Designing a minibinder against a CENP-V/GFA domain-containing protein

Let us begin with a phenylalanine. It sat on a strand of our target, a bacterial CENP-V/GFA domain-containing protein, in a nonpolar patch bordered by polar and charged side chains. Facing it was a minibinder of 66 residues. All the structures and binding effects here came from computation, with no measurement behind them.

The target sequence: MAQEVTGHCLCGAVHYRVADNLGIFQYCHCSRCRRFTGSAHAANLFVLRDNFFWVAGEENMREYSPPDTKYFRTAFCAVCGSSLPWLSKNGKVMVVPAGTLDEHPGVEPSQNVFCGSRATWYKAAADLPEYDTLPPKT

The starting binder: NLEEDKKLLLRALVILQFMAQDESDLRYAESLIKKIKDPKLRKEGEDVFDEVYEDFFGPGAKKFKR

Backbone model:
């Protein structure tokens, strides 16, 4: 039986599940992904459409498809603005924003792609000091 | 093996739809599709390959970026 994982938006209005851990997990540094996320890169979990299921609140989802792209979309919760999974234009692949997952999807991020488009301010997380909560007072 | 065919299909589709920049990328995805044994899944891959190939090289093709 395939592993099942769930996810939801910040406000909880939209819930989904992924029925299988056959996905591909990548970080994408392209400019569209940076602008859509407001972050250094997207954290994309790709799954086949047949392994993805909306659980609740799909009516709160909104989409935007930039006019100069064929396959790229964005999706978000109309209530809270959270990024949400979106279906490629041909209906075969769901792109899941991994930050909305409730548990580990059973696959690790495997590569960084489009690093030639990386944000000029980018610094890898591994190059920064780490604290479990806030840094110590100084 | 059905799971393996699904993995091959997903890899090919991700390349074709989100990563490919030139013909060598398309041919790599095609090679993955050719390894798929289930004919329905292979057909799904082939249909997407044909669509993307036409977007790159067909009449009226426009350059596009991923």
């Amino acid at each position: 039986m395939a592993q099942e994982v769930t996810g939801h938006c910040l406000c909880g209005a939209v819930h989904y599940r992924v029925a299988d851990n056959l996905g591909i997990f990548q970080y994408c540094h392209c400019s569209r992904c940076r602008r859509f996320t407001g972050s250094a890169h997207a954290a994309n979990l790709f799954v086949l459409r047949d392994n993805f299921f909306w659980v609740a609140g799909e009516e709160n989802m909104r989409e935007y498809s930039p006019p100069d792209t064929k396959y790229f979309r964005t999706a978000f919760c109309a209530v809270c603005g959270s990024s949400l999974p979106w279906l490629s234009k041909n209906g075969k692949v769901m792109v899941v924003p991994a930050g909305t997952l409730d548990e580990h999807p059973g696959v690790e991020p495997s590569q960084n792609v489009f690093c030639g488009s990386r944000a000029t301010w980018y610094k890898a997380a591994a190059d920064l000091p780490e604290y479990d909560t806030l840094p110590p007072k100084t | 093996n059905l799971e393996e065919d699904k993995k091959l299909l997903l890899r090919a589709l991700v390349i074709l739809q989100f990563m490919a920049q030139d013909e060598s990328d398309l041919r790599y995805a095609e090679s993955l599709i050719k390894k798929i044994k289930d004919p329905k899944l292979r057909k799904e891959g082939e249909d997407v390959f044909d669509e993307v190939y036409e977007d790159f090289f067909g009449p009226g093709a426009k350059k596009f970026k991923r």

That phenylalanine was the target's Phe46, and the binder's first helix lay across it with Leu10, Val14 and Phe18. The binder's third helix met the target's Lys70 and Tyr71, and its tail reached the target's Arg32. Each trial edited the best binder so far, which I will call the parent sequence.

The first trial was V48H/V52A/R66Y. On the binder's third helix, Val48 grazed target Asn90 and Lys92, and Val52 rested on target Tyr71; in its tail, Arg66 touched target Tyr71 and Arg32. In this model, the edits appeared to leave the binder worse at binding. His48 hydrogen-bonded to target Asn90, but Ala52 scarcely reached Tyr71, and Tyr66 moved to target Cys30, Phe114 and Ser117. Loosening the hold on Tyr71 may have outweighed the gains.

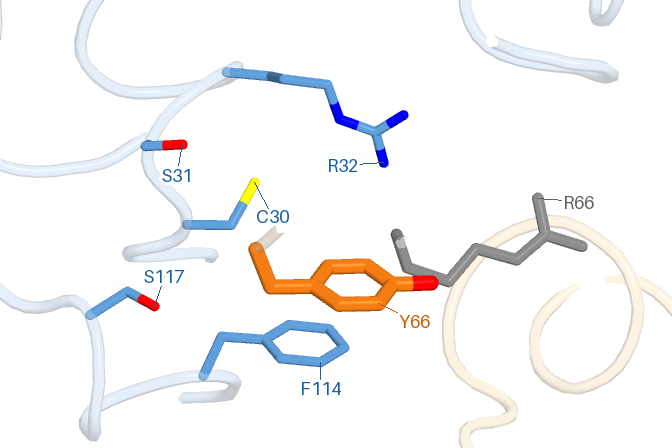
R66Y near target Cys30, Arg32, Phe114 and Ser117, with the old binder laid onto the new pose, the old side chain gray, the new one orange and the target's residues blue. Only one of the repeated predictions is pictured each time, with dashes for its possible hydrogen bonds; the text goes by what most predictions agree on, which may be fewer bonds.

Next came K6T/V14R/Q17E, on the first helix. Lys6 had touched target Leu22 and Leu48, Val14 had covered Phe46, and Gln17 had met target Tyr71, Ser88 and Asn90. Per the model, these edits probably lowered affinity sharply. Thr6 kept the old partners, Arg14 hydrogen-bonded to target Gln26 and Gln111, and Glu17 left Tyr71, while binder Leu10 lost Phe46. Charges beside the nonpolar patch plausibly disturbed its packing.

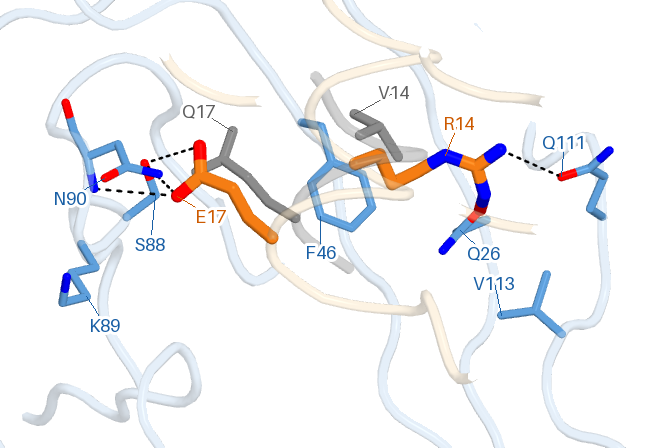
Q17E and V14R with target Gln26, Phe46, Ser88, Asn90 and Gln111.

The third trial, Q17M, replaced a glutamine that lay against target Tyr71 and hydrogen-bonded to target Ser88 and Asn90. As far as predicted binding went, it was beneficial, and it entered the parent sequence. Met17 nestled against target Tyr71, Asn90 and Val93, and binder Phe18 and Glu51 also engaged Tyr71. A flexible nonpolar chain apparently gained more here than the hydrogen bonds had provided.

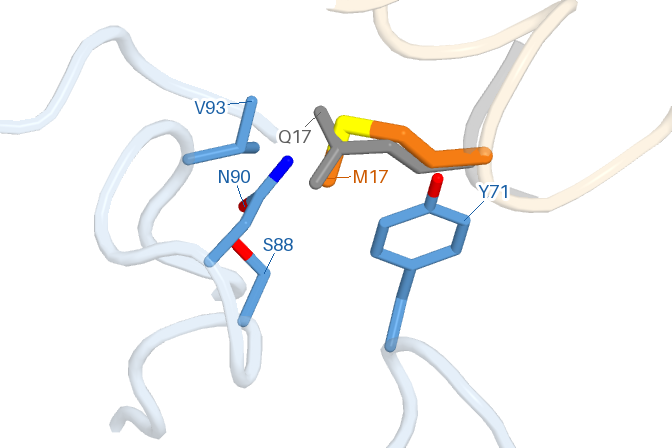
Q17M among target Tyr71, Ser88, Asn90 and Val93.

K6R then changed a lysine that leaned on target Leu48. The edit appeared to have no real effect on computed binding and was set aside. Arg6 kept Leu48, adding a salt bridge to target Asp50 and a hydrogen bond to target Asn51. Water competes for such surface interactions, which may explain the small return.

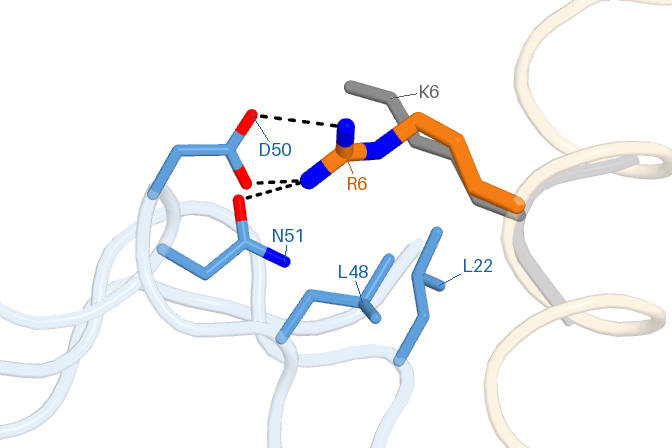
K6R beside target Leu48, Asp50 and Asn51.

In E3R/L13Q/M19N, all on the first helix, Glu3 had brushed target Leu22, Leu13 had rested on target Val93, and Met19 had skimmed target Gln26 and its neighbors. In this model, the binder came out about as good as before, so the parent sequence stood. Arg3 formed a salt bridge with target Asp20, Gln13 kept Val93, and Asn19 hydrogen-bonded to Gln26. Gains and costs may have cancelled, or all been small.

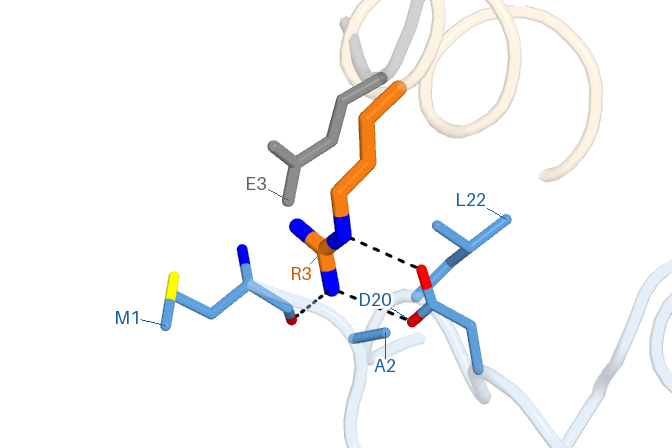
E3R beside target Asp20 and Leu22.

K7I/R11L/M17W altered the binder's contacts with target Leu22, with target Ile24, and with target Tyr71, Asn90 and Val93, respectively. Per the model, affinity probably fell a long way. Ile7 and Leu11 kept the old partners, but Trp17 lost Val93, and binder Phe18 and Glu51 came off Tyr71. The rigid ring may have fitted poorly, although its effect was not isolated.

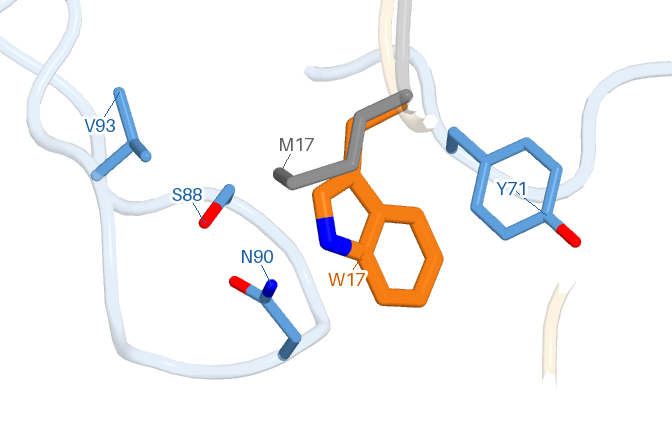
M17W among target Tyr71, Ser88, Asn90 and Val93.

The seventh trial was E3R/K6R/K40E. Glu3 had only grazed target Leu22, Lys6 had touched target Leu48, and Lys40, on the binder's third helix, had no lasting partner. For predicted binding, the combination was beneficial, and all three edits joined Q17M in the parent sequence. Arg3 paired with target Asp20, Arg6 reached target Asp50 and Asn51, and Glu40 stayed unengaged. Matching the acidic rim at both places may have helped, but neither arginine's earlier trial had shown a gain, and a contribution from K40E could not be excluded.

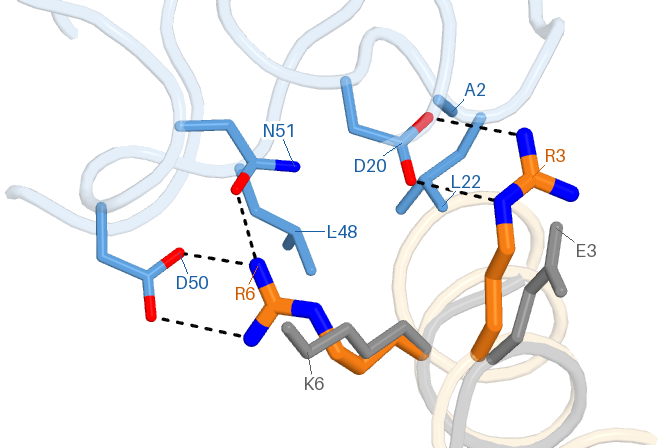
K6R and E3R with target Asp20, Leu22, Leu48, Asp50 and Asn51.

Then came L13Q/F18I/K65R. Leu13 had touched target Lys92 and Val93, Phe18 had sat among target Phe46, Tyr71, Trp86, Val93 and Val95, and the backbone of Lys65 had hydrogen-bonded to target Arg32. The edits appeared to impair modelled binding severely. Gln13 gained a hydrogen bond to target Asn90, but Ile18 retained only Phe46, and Arg65 drifted free. An underfilled pocket around Ile18 was one likely cost.

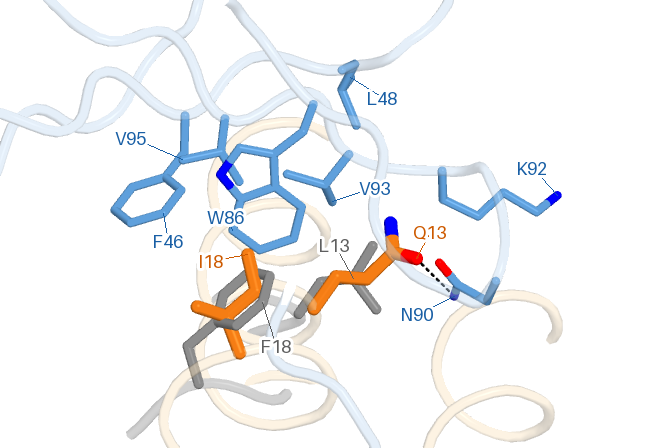
F18I and L13Q with target Phe46, Trp86, Asn90, Lys92 and Val93.

V14M/F18H/K65Q changed the valine over target Phe46, the ring in that pocket, and the tail residue at target Arg32. In this model, it left the binder far worse at binding. Met14 added target Ile24, but His18 held only target Phe46 and Trp86, and Gln65 found no stable partner. A smaller, more polar ring presumably suited the pocket less, though the other edits could have shared the blame.

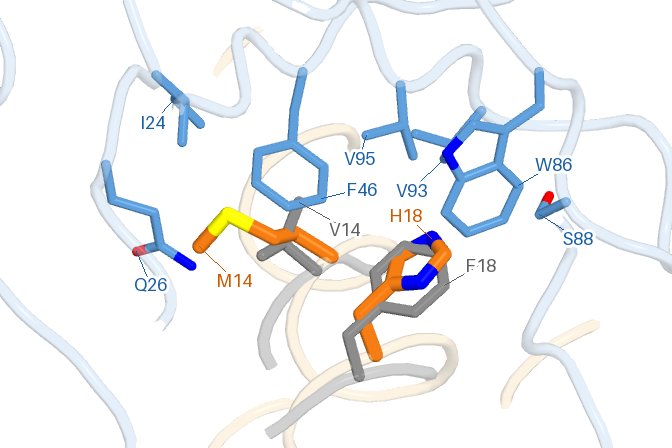
F18H and V14M with target Ile24, Phe46, Trp86, Val93 and Val95.

K7L replaced a lysine lying along target Leu22 and Ile24. Per the model, it probably did little to affinity, and it was not kept. Leu7 only brushed that stretch, while binder Leu10 traded target Leu22 for target Gly23. The lysine's packing there seemed dispensable.

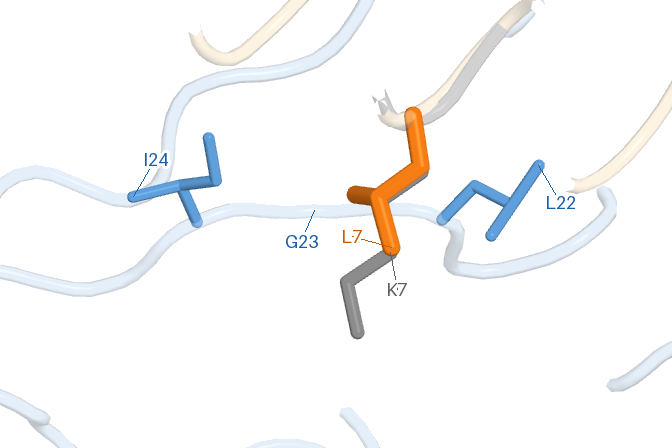
K7L beside target Leu22, Gly23 and Ile24.

F18S changed only the ring that sat among target Phe46, Trp86 and their neighbors. Where predicted binding was concerned, it was detrimental. Ser18 lost those contacts and merely grazed target Phe114, suggesting that a small polar side chain could not fill the space.

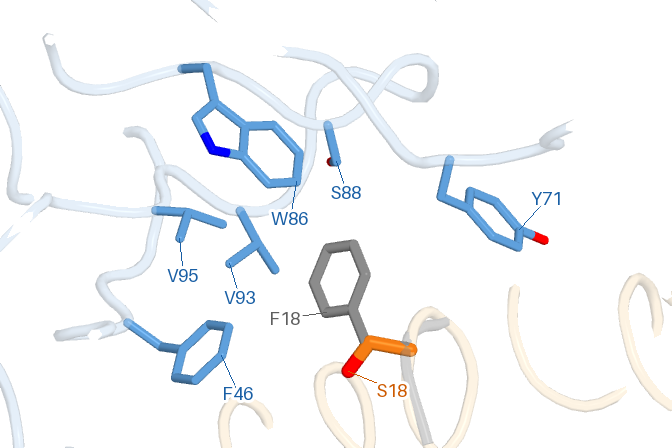
F18S with target Phe46, Tyr71, Trp86, Val93 and Val95.

The twelfth trial was R3S/L10R/M17L. Arg3 had paired with target Asp20; Leu10 had lain among target Leu22, Ile24, Phe46, Val47, Leu48 and Val93; and Met17 had touched target Tyr71, Asn90 and Val93. The edits appeared to impair computed binding greatly. The binder could no longer be placed reliably, so there were no new contacts to read. A charge in the nonpolar seat of Leu10 was a plausible but unproven cause.

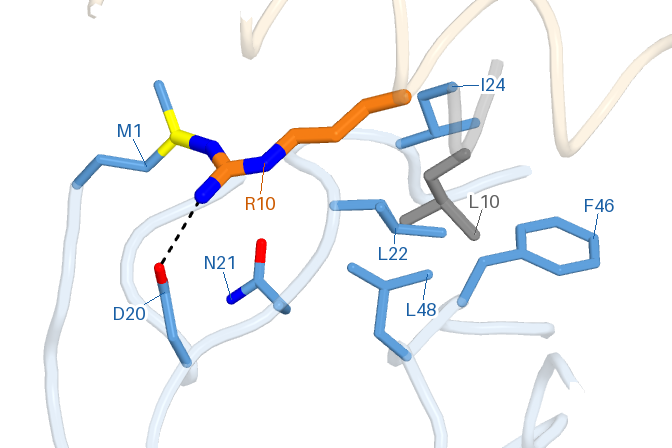
L10R with target Leu22, Ile24, Phe46 and Leu48.

F18A returned to the ring between target Phe46, Tyr71 and Trp86. In this model, it appeared to make the binder worse at binding. Like serine, Ala18 only skimmed target Phe114. Since alanine is nonpolar, the shared problem was probably lost bulk.

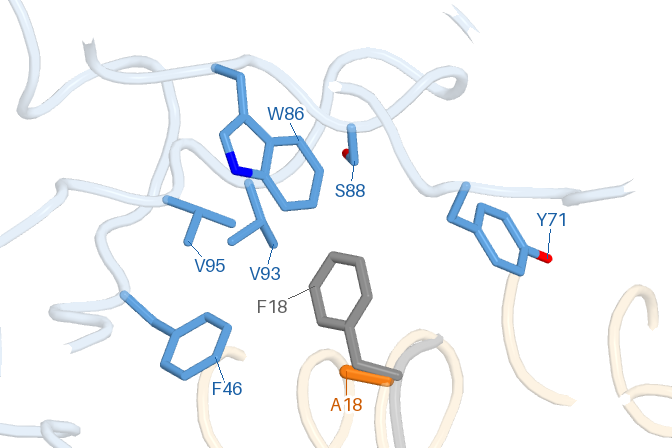
F18A with target Phe46, Tyr71, Trp86, Val93 and Val95.

In L10N/F64D/R66F, Leu10 had occupied its nonpolar seat, while in the binder's tail Phe64 had no regular partner and Arg66 touched target Phe114. Per the model, the edits probably lowered affinity. Asn10 hydrogen-bonded to the backbone of target Phe46 but packed against target Leu48 alone. Asp64 reached target Thr69 and Lys70, and Phe66 met target Arg32 and Phe114. These tail contacts apparently could not repay the lost packing.

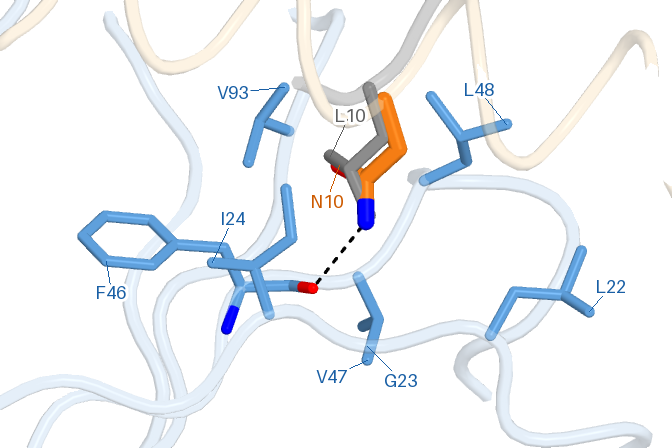
L10N with target Leu22, Ile24, Phe46, Leu48 and Val93.

L10M changed just that leucine, seated between target Leu22, Phe46 and their neighbors. For expected binding, it was detrimental. Met10 kept every partner except Leu22. With even this mild edit costly, the site seemed to prefer leucine's branched shape as well as its nonpolar character.

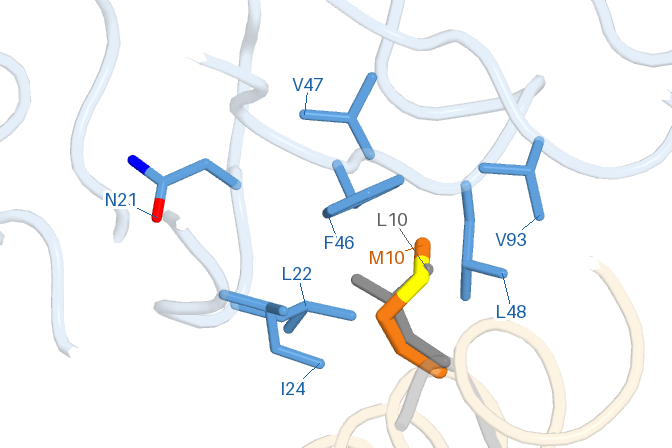
L10M with target Leu22, Ile24, Phe46, Val47 and Leu48.

V48D replaced a valine on the third helix that rested against target Lys92. It appeared to impair predicted binding. Asp48 made a salt bridge with Lys92, but binder Met17 lost target Val93, and binder Phe18 lost target Tyr71. The new pairing may have shifted the binder away from more valuable packing.

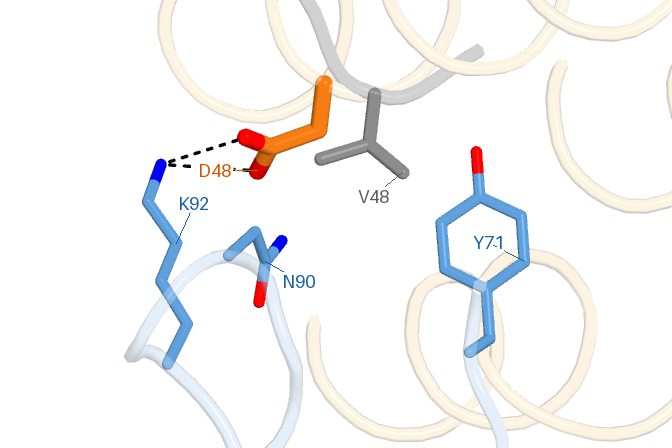
V48D near target Tyr71, Asn90 and Lys92.

The best design was therefore the parent sequence from the seventh trial, carrying E3R/K6R/Q17M/K40E. It was predicted to bind better than the starting binder, with a confidently modelled interface.

Its sequence: NLREDRKLLLRALVILMFMAQDESDLRYAESLIKKIKDPELRKEGEDVFDEVYEDFFGPGAKKFKR

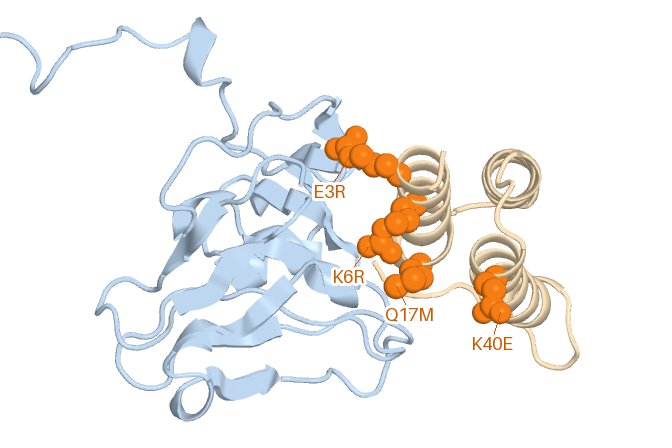
The whole final complex, with the target pale blue, the binder pale orange and the side chains that differ from the start as orange spheres.

So what did this target want? The predictions favored a nonpolar face on the binder's first helix, with leucine at position 10 and phenylalanine at 18 flanking target Phe46, and methionine at 17 reaching target Tyr71 and Val93. Binder Val14 stayed over Phe46, though it was never edited alone. At the rim, they favored arginines at binder positions 3 and 6, facing target Asp20 and Asp50, a benefit seen only when both came with K40E. They disfavored shrinking binder Phe18, replacing binder Leu10 even with methionine, and putting aspartate at 48. Less certainly, they disfavored arginine at 14 and glutamate or tryptophan at 17. Above all, the predictions favored keeping the central packing intact over adding polar contacts at its expense.